An arginine near the end of the target sat against two aspartates and a tyrosine of the starting antibody, at a site that also included helical and hydrophobic strand surfaces. The target was the ethanolamine utilization protein EutA from Eubacteriales, possibly a single domain of it, and the binder was an Fv. All structures and binding outcomes here were computed, not measured.

Target: MEYLLSAGIDIGTTTTHLVISRIGIAVERGWGTVPKAEIKEKTILYQSPIYFTPLADGQIDLPQVQTIIHLELEKAGTTPDRI

Starting design: VH: QVQLQQSGADLVRPGASVKLSCTASGFNSDFFIMHWVKQRPEQGLEWIGRIDFFDGYTKYAPKFQDKATLTADTSSNTAYLQLSSLTSEDTAVYYCGRAWSISSWGQGTTLTVSS VL: DIVMTQSQKLMSTSVGDRVSITCKASQIIGIYVAWYQQKPGQSPKPLIYLASYRNTGVPDRFTGSGSGTDFTLTINNVQSDDLADYFCLQVSSLPYTFGAGTKLELK

A model of the two together, with the target as the first chain:
Amino acid sequence: MEYLLSAGIDIGTTTTHLVISRIGIAVERGWGTVPKAEIKEKTILYQSPIYFTPLADGQIDLPQVQTIIHLELEKAGTTPDRI
Amino acid sequence: QVQLQQSGADLVRPGASVKLSCTASGFNSDFFIMHWVKQRPEQGLEWIGRIDFFDGYTKYAPKFQDKATLTADTSSNTAYLQLSSLTSEDTAVYYCGRAWSISSWGQGTTLTVSS
Amino acid sequence: DIVMTQSQKLMSTSVGDRVSITCKASQIIGIYVAWYQQKPGQSPKPLIYLASYRNTGVPDRFTGSGSGTDFTLTINNVQSDDLADYFCLQVSSLPYTFGAGTKLELK
Repeated sequence: MEYLLSAGIDIGTTTTHLVISRIGIAVERGWGTVPKAEIKEKTILYQSPIYFTPLADGQIDLPQVQTIIHLELEKAGTTPDRI
Repeated sequence: QVQLQQSGADLVRPGASVKLSCTASGFNSDFFIMHWVKQRPEQGLEWIGRIDFFDGYTKYAPKFQDKATLTADTSSNTAYLQLSSLTSEDTAVYYCGRAWSISSWGQGTTLTVSS
Repeated sequence: DIVMTQSQKLMSTSVGDRVSITCKASQIIGIYVAWYQQKPGQSPKPLIYLASYRNTGVPDRFTGSGSGTDFTLTINNVQSDDLADYFCLQVSSLPYTFGAGTKLELK
């Protein structure tokens, strides 16, 4: 069983939310040509508060969304390059 | 809140190795970044490197790549800084720090290298 | 390596004053700067992260500003408890690097 750190960023027109999960992956021996990696476990490690999605001129304000994500990464105790 | 407790002061001889510890508490995460920082009066603060408790992944400042080894024990939330081939230049206070911008700091461990 | 320059090594002030401590990066680093306060015999105390966000428990008389290469820590209504060393840290690129510090003392 190998574990990966996965970040889910839900950026909607109204709300923005960050979830960080541990994903357990097992490689199954196939009867086919290629071994398959399958998700066996998913554990939520961190959930941010739900934010109103920043908007500029009716469009998602990506710099402000990035700031929100980086603020929450600080609180989670990790860095952008590790997720 | 997050607390970082470091091992006590140490006095060692040149040429030896030492292993300093930092135990983290006050949070619920199985993953986090721990940094180590060296402080000397004349040299200021120097970032040594960091370790990710999730998988043990490390990064070092080039200056410390051949001096320092970072390890972690996730079961005890303890990070270790091993310093090898000690010289008088290694006499310093060593801090651990947690999170991207180092938002929590240990109390520091004074290391003295003297013959 | 990115050099973080604090051009003033020592600043003298009086209780009630406003003080601005500067830090300049040798290249563009966005907002990826933190500020710390350190008193003799103590570990650094985090003040500001991401250039302008206060850490928990930091009084709002401490404000951070700047982006790109020029960053400022401003202390309004200086108190005697604010007399300490102040230094910046860039967290944009490895290796992370600290400024040399600015000592704030009472006139």

H: and L: mark the heavy and light chains, and unprefixed residues belong to the target. Numbering is sequential along each chain.

Round 1 changed Y to H at position L:53, in CDR-L2, and predicted affinity held steady. The smaller ring stayed against L71 but lost T67, which suggested that reaching T67 mattered little. The starting design remained the running best.

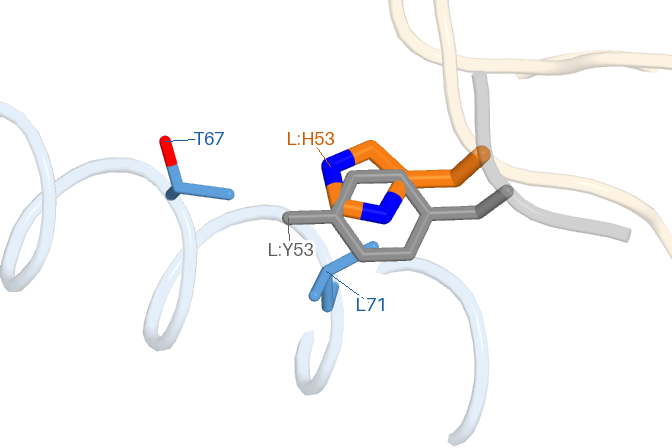
Y to H at position L:53 beside T67 and L71, with the old side chain gray, the new one orange and target residues blue. Only one of the repeated predictions is pictured each time, with dashes for its possible hydrogen bonds; only those that persist from model to model count as bonds in the text.

Round 2 combined S to T at position H:29, in CDR-H1, with Y to I at framework position L:49. The pair ranked higher and became the running best. H:T29 only grazed L45, Y46 and A76, while L:I49 kept the tyrosine's contacts with L71 and E74. Elsewhere, H:R98 gained a hydrogen bond to the A76 backbone and H:S103 one to E74. CDR-H3 may have settled more closely, but neither change could be credited alone.

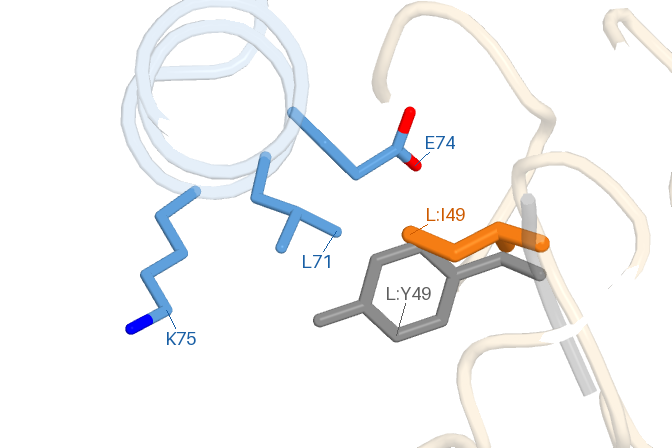
Y to I at position L:49, with L71, E74 and K75.

Round 3 tried L to E at position L:50, in CDR-L2. The predicted effect was neutral, so leucine stayed. Glutamate gave up packing against L71 and added a hydrogen bond to H70, apparently an even trade.

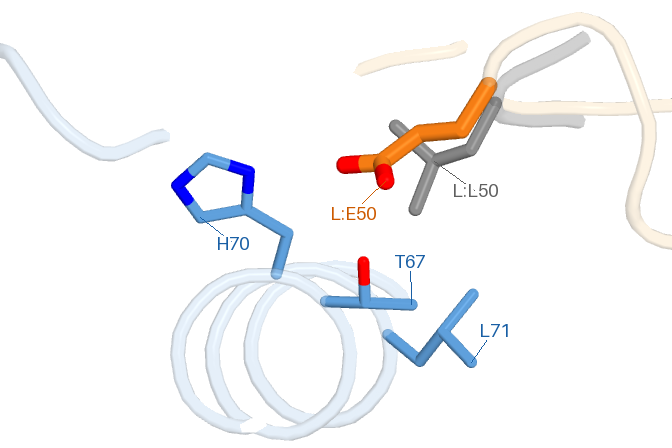
L to E at position L:50, with T67, H70 and L71.

Round 4 made two CDR-H1 changes, F to W at position H:31 and I to S at position H:33. Predicted affinity fell sharply, and both were dropped. Tryptophan still lay on L5, I20, L45 and T78 but exchanged Y46 for A76. Serine kept the backbone hydrogen bond to G77 but lost isoleucine's contact with T78, and H:D52 stopped packing against R82. An oversized ring, lost nonpolar contact or both may have outweighed new hydrogen bonds to T78 and T79.

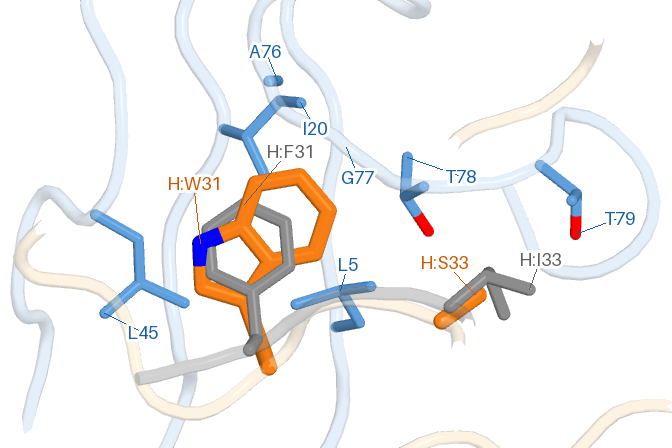
F to W at position H:31 and I to S at position H:33, with L5, I20, L45 and A76 through T79.

In round 5, Y to L at position L:32, in CDR-L1, ranked about level and was not kept. Tyrosine had packed against H70 and hydrogen-bonded to it, whereas leucine hardly reached it. A new contact between H:W100 and L73 may have compensated.

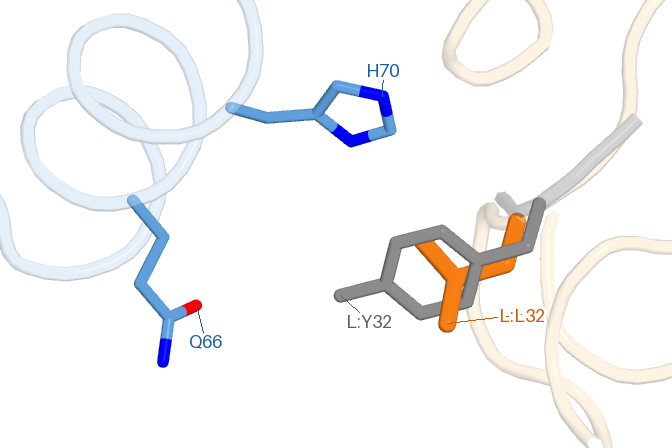
Y to L at position L:32, with Q66 and H70.

Round 6 paired I to Y at position H:33 with D to M at position H:52, in CDR-H2. The predicted effect was strongly negative, and the running best stood. The variant could not be placed reliably, so its contacts were unknown. Methionine could not have replaced aspartate's salt bridge to R82, and tyrosine may have crowded the loop at G77 and T78.

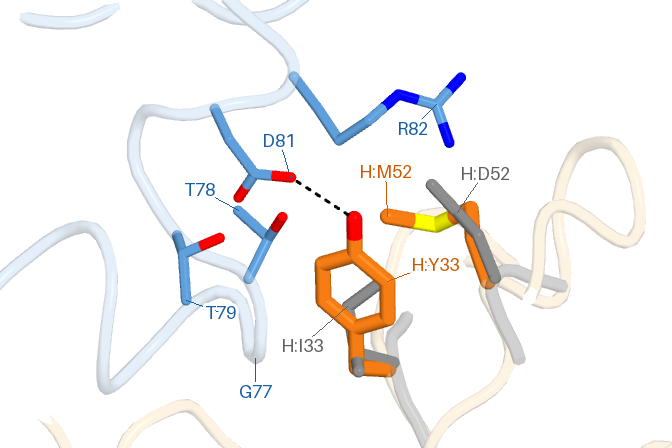
I to Y at position H:33 and D to M at position H:52, with G77, T78, D81 and R82.

Round 7 changed R to K at position H:98, in CDR-H3, and Y to Q at position L:32. Predicted affinity barely moved, and neither was adopted. Lysine lost the hydrogen bond to the A76 backbone, while glutamine bonded to H70 without the ring's packing. Both lost contacts seemed dispensable here.

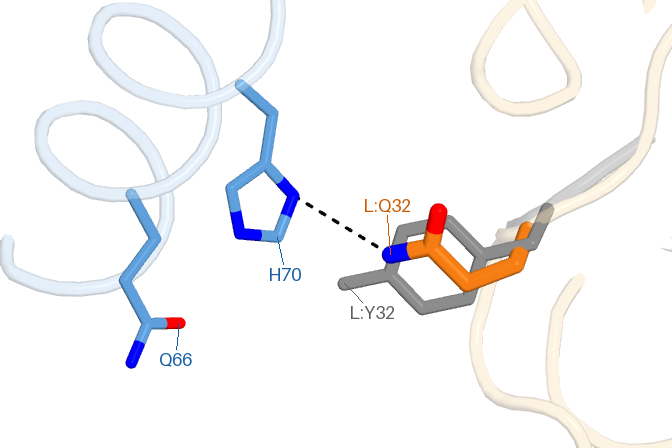
Y to Q at position L:32, with Q66 and H70.

Round 8 brought W to Y at position H:100, in CDR-H3, and Y to W at position L:53. The design ranked lower and was discarded. H:Y100 kept T79 and P80 but no longer reached H70, L:W53 lost T67, and H:F31 lost Y46. Since losing T67 had been harmless in round 1, the smaller ring at H:100 was the likelier cause, though it was not tested alone.

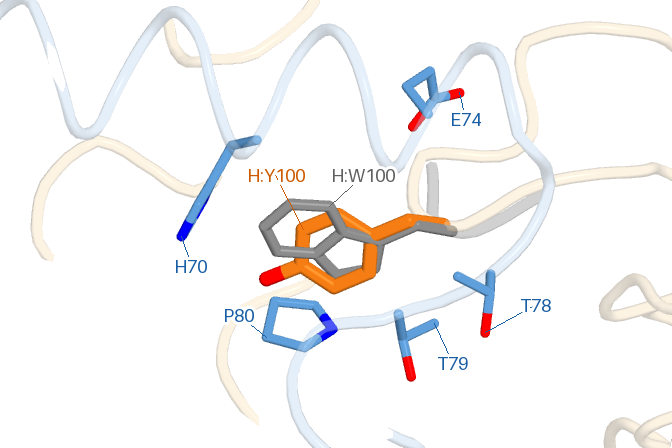
W to Y at position H:100, with H70, E74, T79 and P80.

Round 9 tested Y to L at position H:57, in CDR-H2, with S to L at position H:103, in CDR-H3. The ranking was essentially unchanged, so neither carried forward. H:L57 still rested against R82, and H:L103 touched E74 without serine's hydrogen bond. Neither the ring nor the hydroxyl appeared essential.

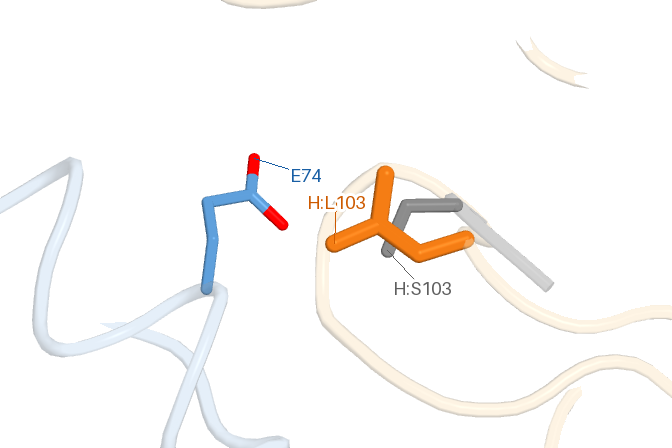
S to L at position H:103, with E74.

In round 10, D to W at position H:55, in CDR-H2, was expected to reduce affinity greatly and was rejected. Aspartate had formed a salt bridge with R82, and no dependable binding arrangement emerged with tryptophan. Lost charge pairing, added bulk or both could have been responsible.

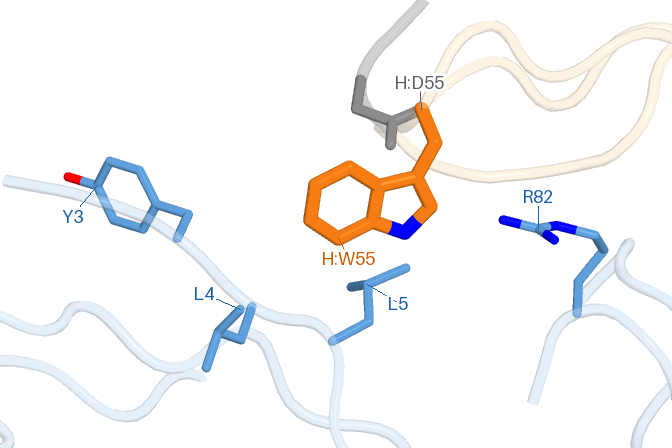
D to W at position H:55, with Y3, L4, L5 and R82.

Round 11 combined F to G at position H:54, in CDR-H2, with Y to Q at position L:32. Predicted affinity fell, and the pair was set aside. Phenylalanine had covered Y3, L4, L5 and R22, but neither new residue held a lasting contact. The same glutamine had been tolerated in round 7, which pointed toward the missing phenyl ring. A new salt bridge from H:D30 to R22 did not make up the loss.

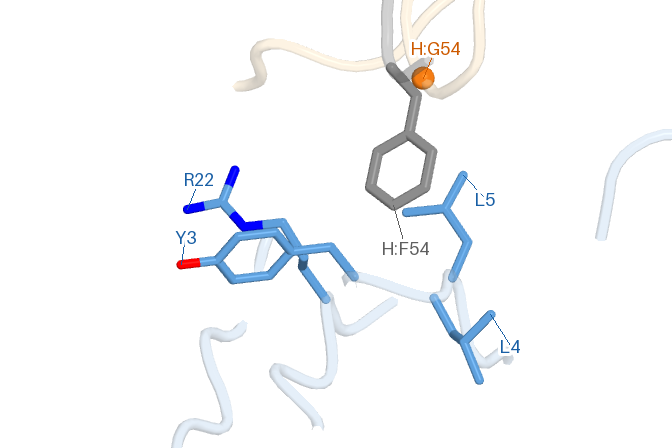
F to G at position H:54, with Y3, L4, L5 and R22.

Round 12 changed S to Q at position H:103 and L to F at position L:50. Predicted affinity rose, making this the running best. Glutamine lay against E74 without serine's hydrogen bond, phenylalanine contacted H70 and L71 as leucine had, and H:W100 gained L73. The larger side chains may have covered the helix more fully, but their contributions were not separated.

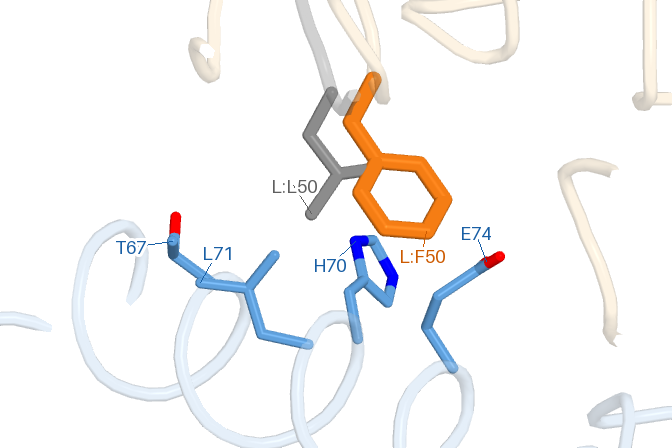
L to F at position L:50, with T67, H70, L71 and E74.

Round 13, Y to F at position H:57, made no real difference to the ranking, and tyrosine stayed. Either ring packed against R82, as leucine had, so simple nonpolar contact seemed sufficient.

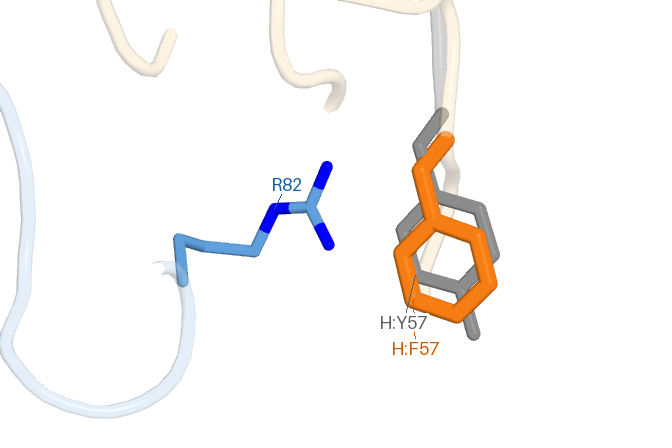
Y to F at position H:57, with R82.

Round 14 tried A to R at position H:99, in CDR-H3, with Y to T at position L:53. The predicted effect was negligible, and neither was retained. Arginine traded alanine's G77 contact for E74 and K75, bonding to the K75 backbone, while threonine kept L71. Other heavy-chain contacts with Y46, A76 and G77 were lost, perhaps cancelling the gains.

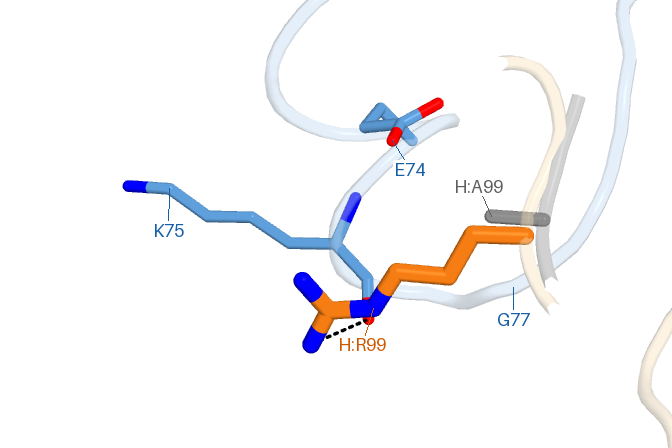
A to R at position H:99, with E74, K75 and G77.

In round 15, S to A at position H:101, in CDR-H3, was expected to enhance affinity and entered the running best. Alanine lost serine's side-chain hydrogen bond to E74 but kept the backbone one. The backbones of H:W100 and H:Q103 now also bonded to E74, and H:A99 packed against it. Removing the hydroxyl probably let the loop close around the carboxylate, an acceptor well suited to backbone amides.

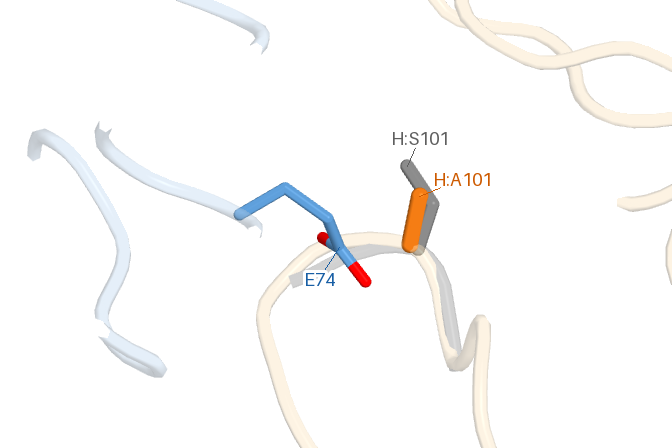
S to A at position H:101, with E74.

Round 16 paired W to R at position H:100 with Q to T at position H:103. It ranked lower and was not kept. Arginine retained E74, T79 and P80 but lost H70 and L73. Threonine replaced glutamine's packing and backbone bond to E74 with a side-chain bond, and other packing at Y46, E74 and T78 disappeared. As in round 8, losing the broad indole was a plausible but unisolated cause.

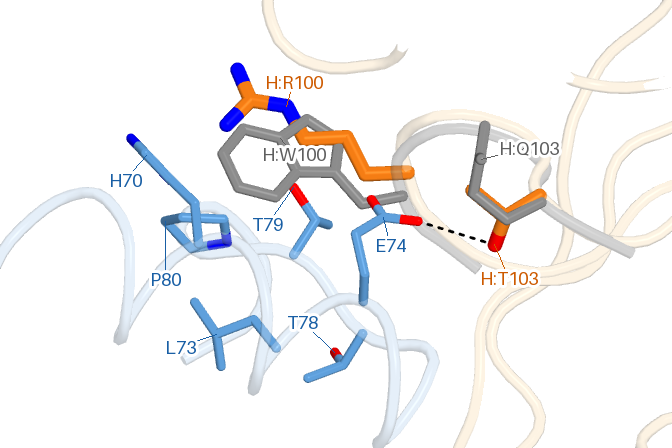
W to R at position H:100 and Q to T at position H:103, with H70, L73, E74, T79 and P80.

The best design overall came from round 15 and carried H:T29, H:A101, H:Q103, L:I49 and L:F50. It ranked far higher than the start, with moderate confidence in its predicted interface.

Final design: VH: QVQLQQSGADLVRPGASVKLSCTASGFNTDFFIMHWVKQRPEQGLEWIGRIDFFDGYTKYAPKFQDKATLTADTSSNTAYLQLSSLTSEDTAVYYCGRAWAIQSWGQGTTLTVSS VL: DIVMTQSQKLMSTSVGDRVSITCKASQIIGIYVAWYQQKPGQSPKPLIIFASYRNTGVPDRFTGSGSGTDFTLTINNVQSDDLADYFCLQVSSLPYTFGAGTKLELK

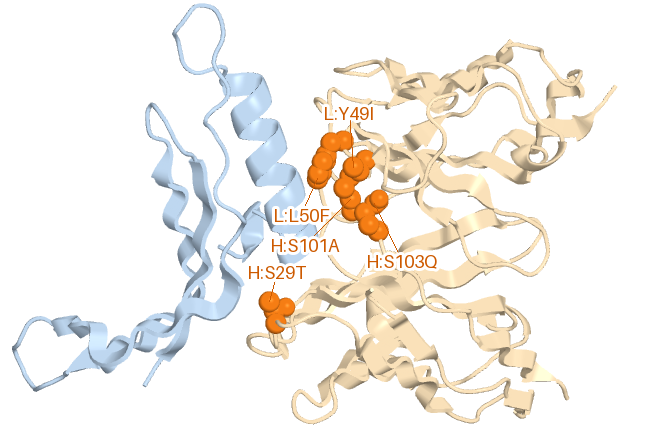
The final complex, with the target pale blue, the binder pale orange and side chains that differ from the start as orange spheres.

The predictions favored an interface carried mainly by the heavy chain. That meant phenylalanines at H:31 and H:54 on the strands around L5, isoleucine at H:33 along G77 and T78, aspartates at H:52 and H:55 facing R82, and tryptophan at H:100 spanning H70 to P80. Of these, only H:55 was tested alone. Around E74, they favored backbone hydrogen bonds from CDR-H3, with a small alanine at H:101. Hydrophobic L:I49 and L:F50 suited the helix, although each arrived with a partner change, while H:57, L:32 and L:53 tolerated several side chains. They argued against replacing the aspartates with bulky neutral residues, giving up the large rings at H:54 or H:100, or enlarging H:31 while shrinking H:33.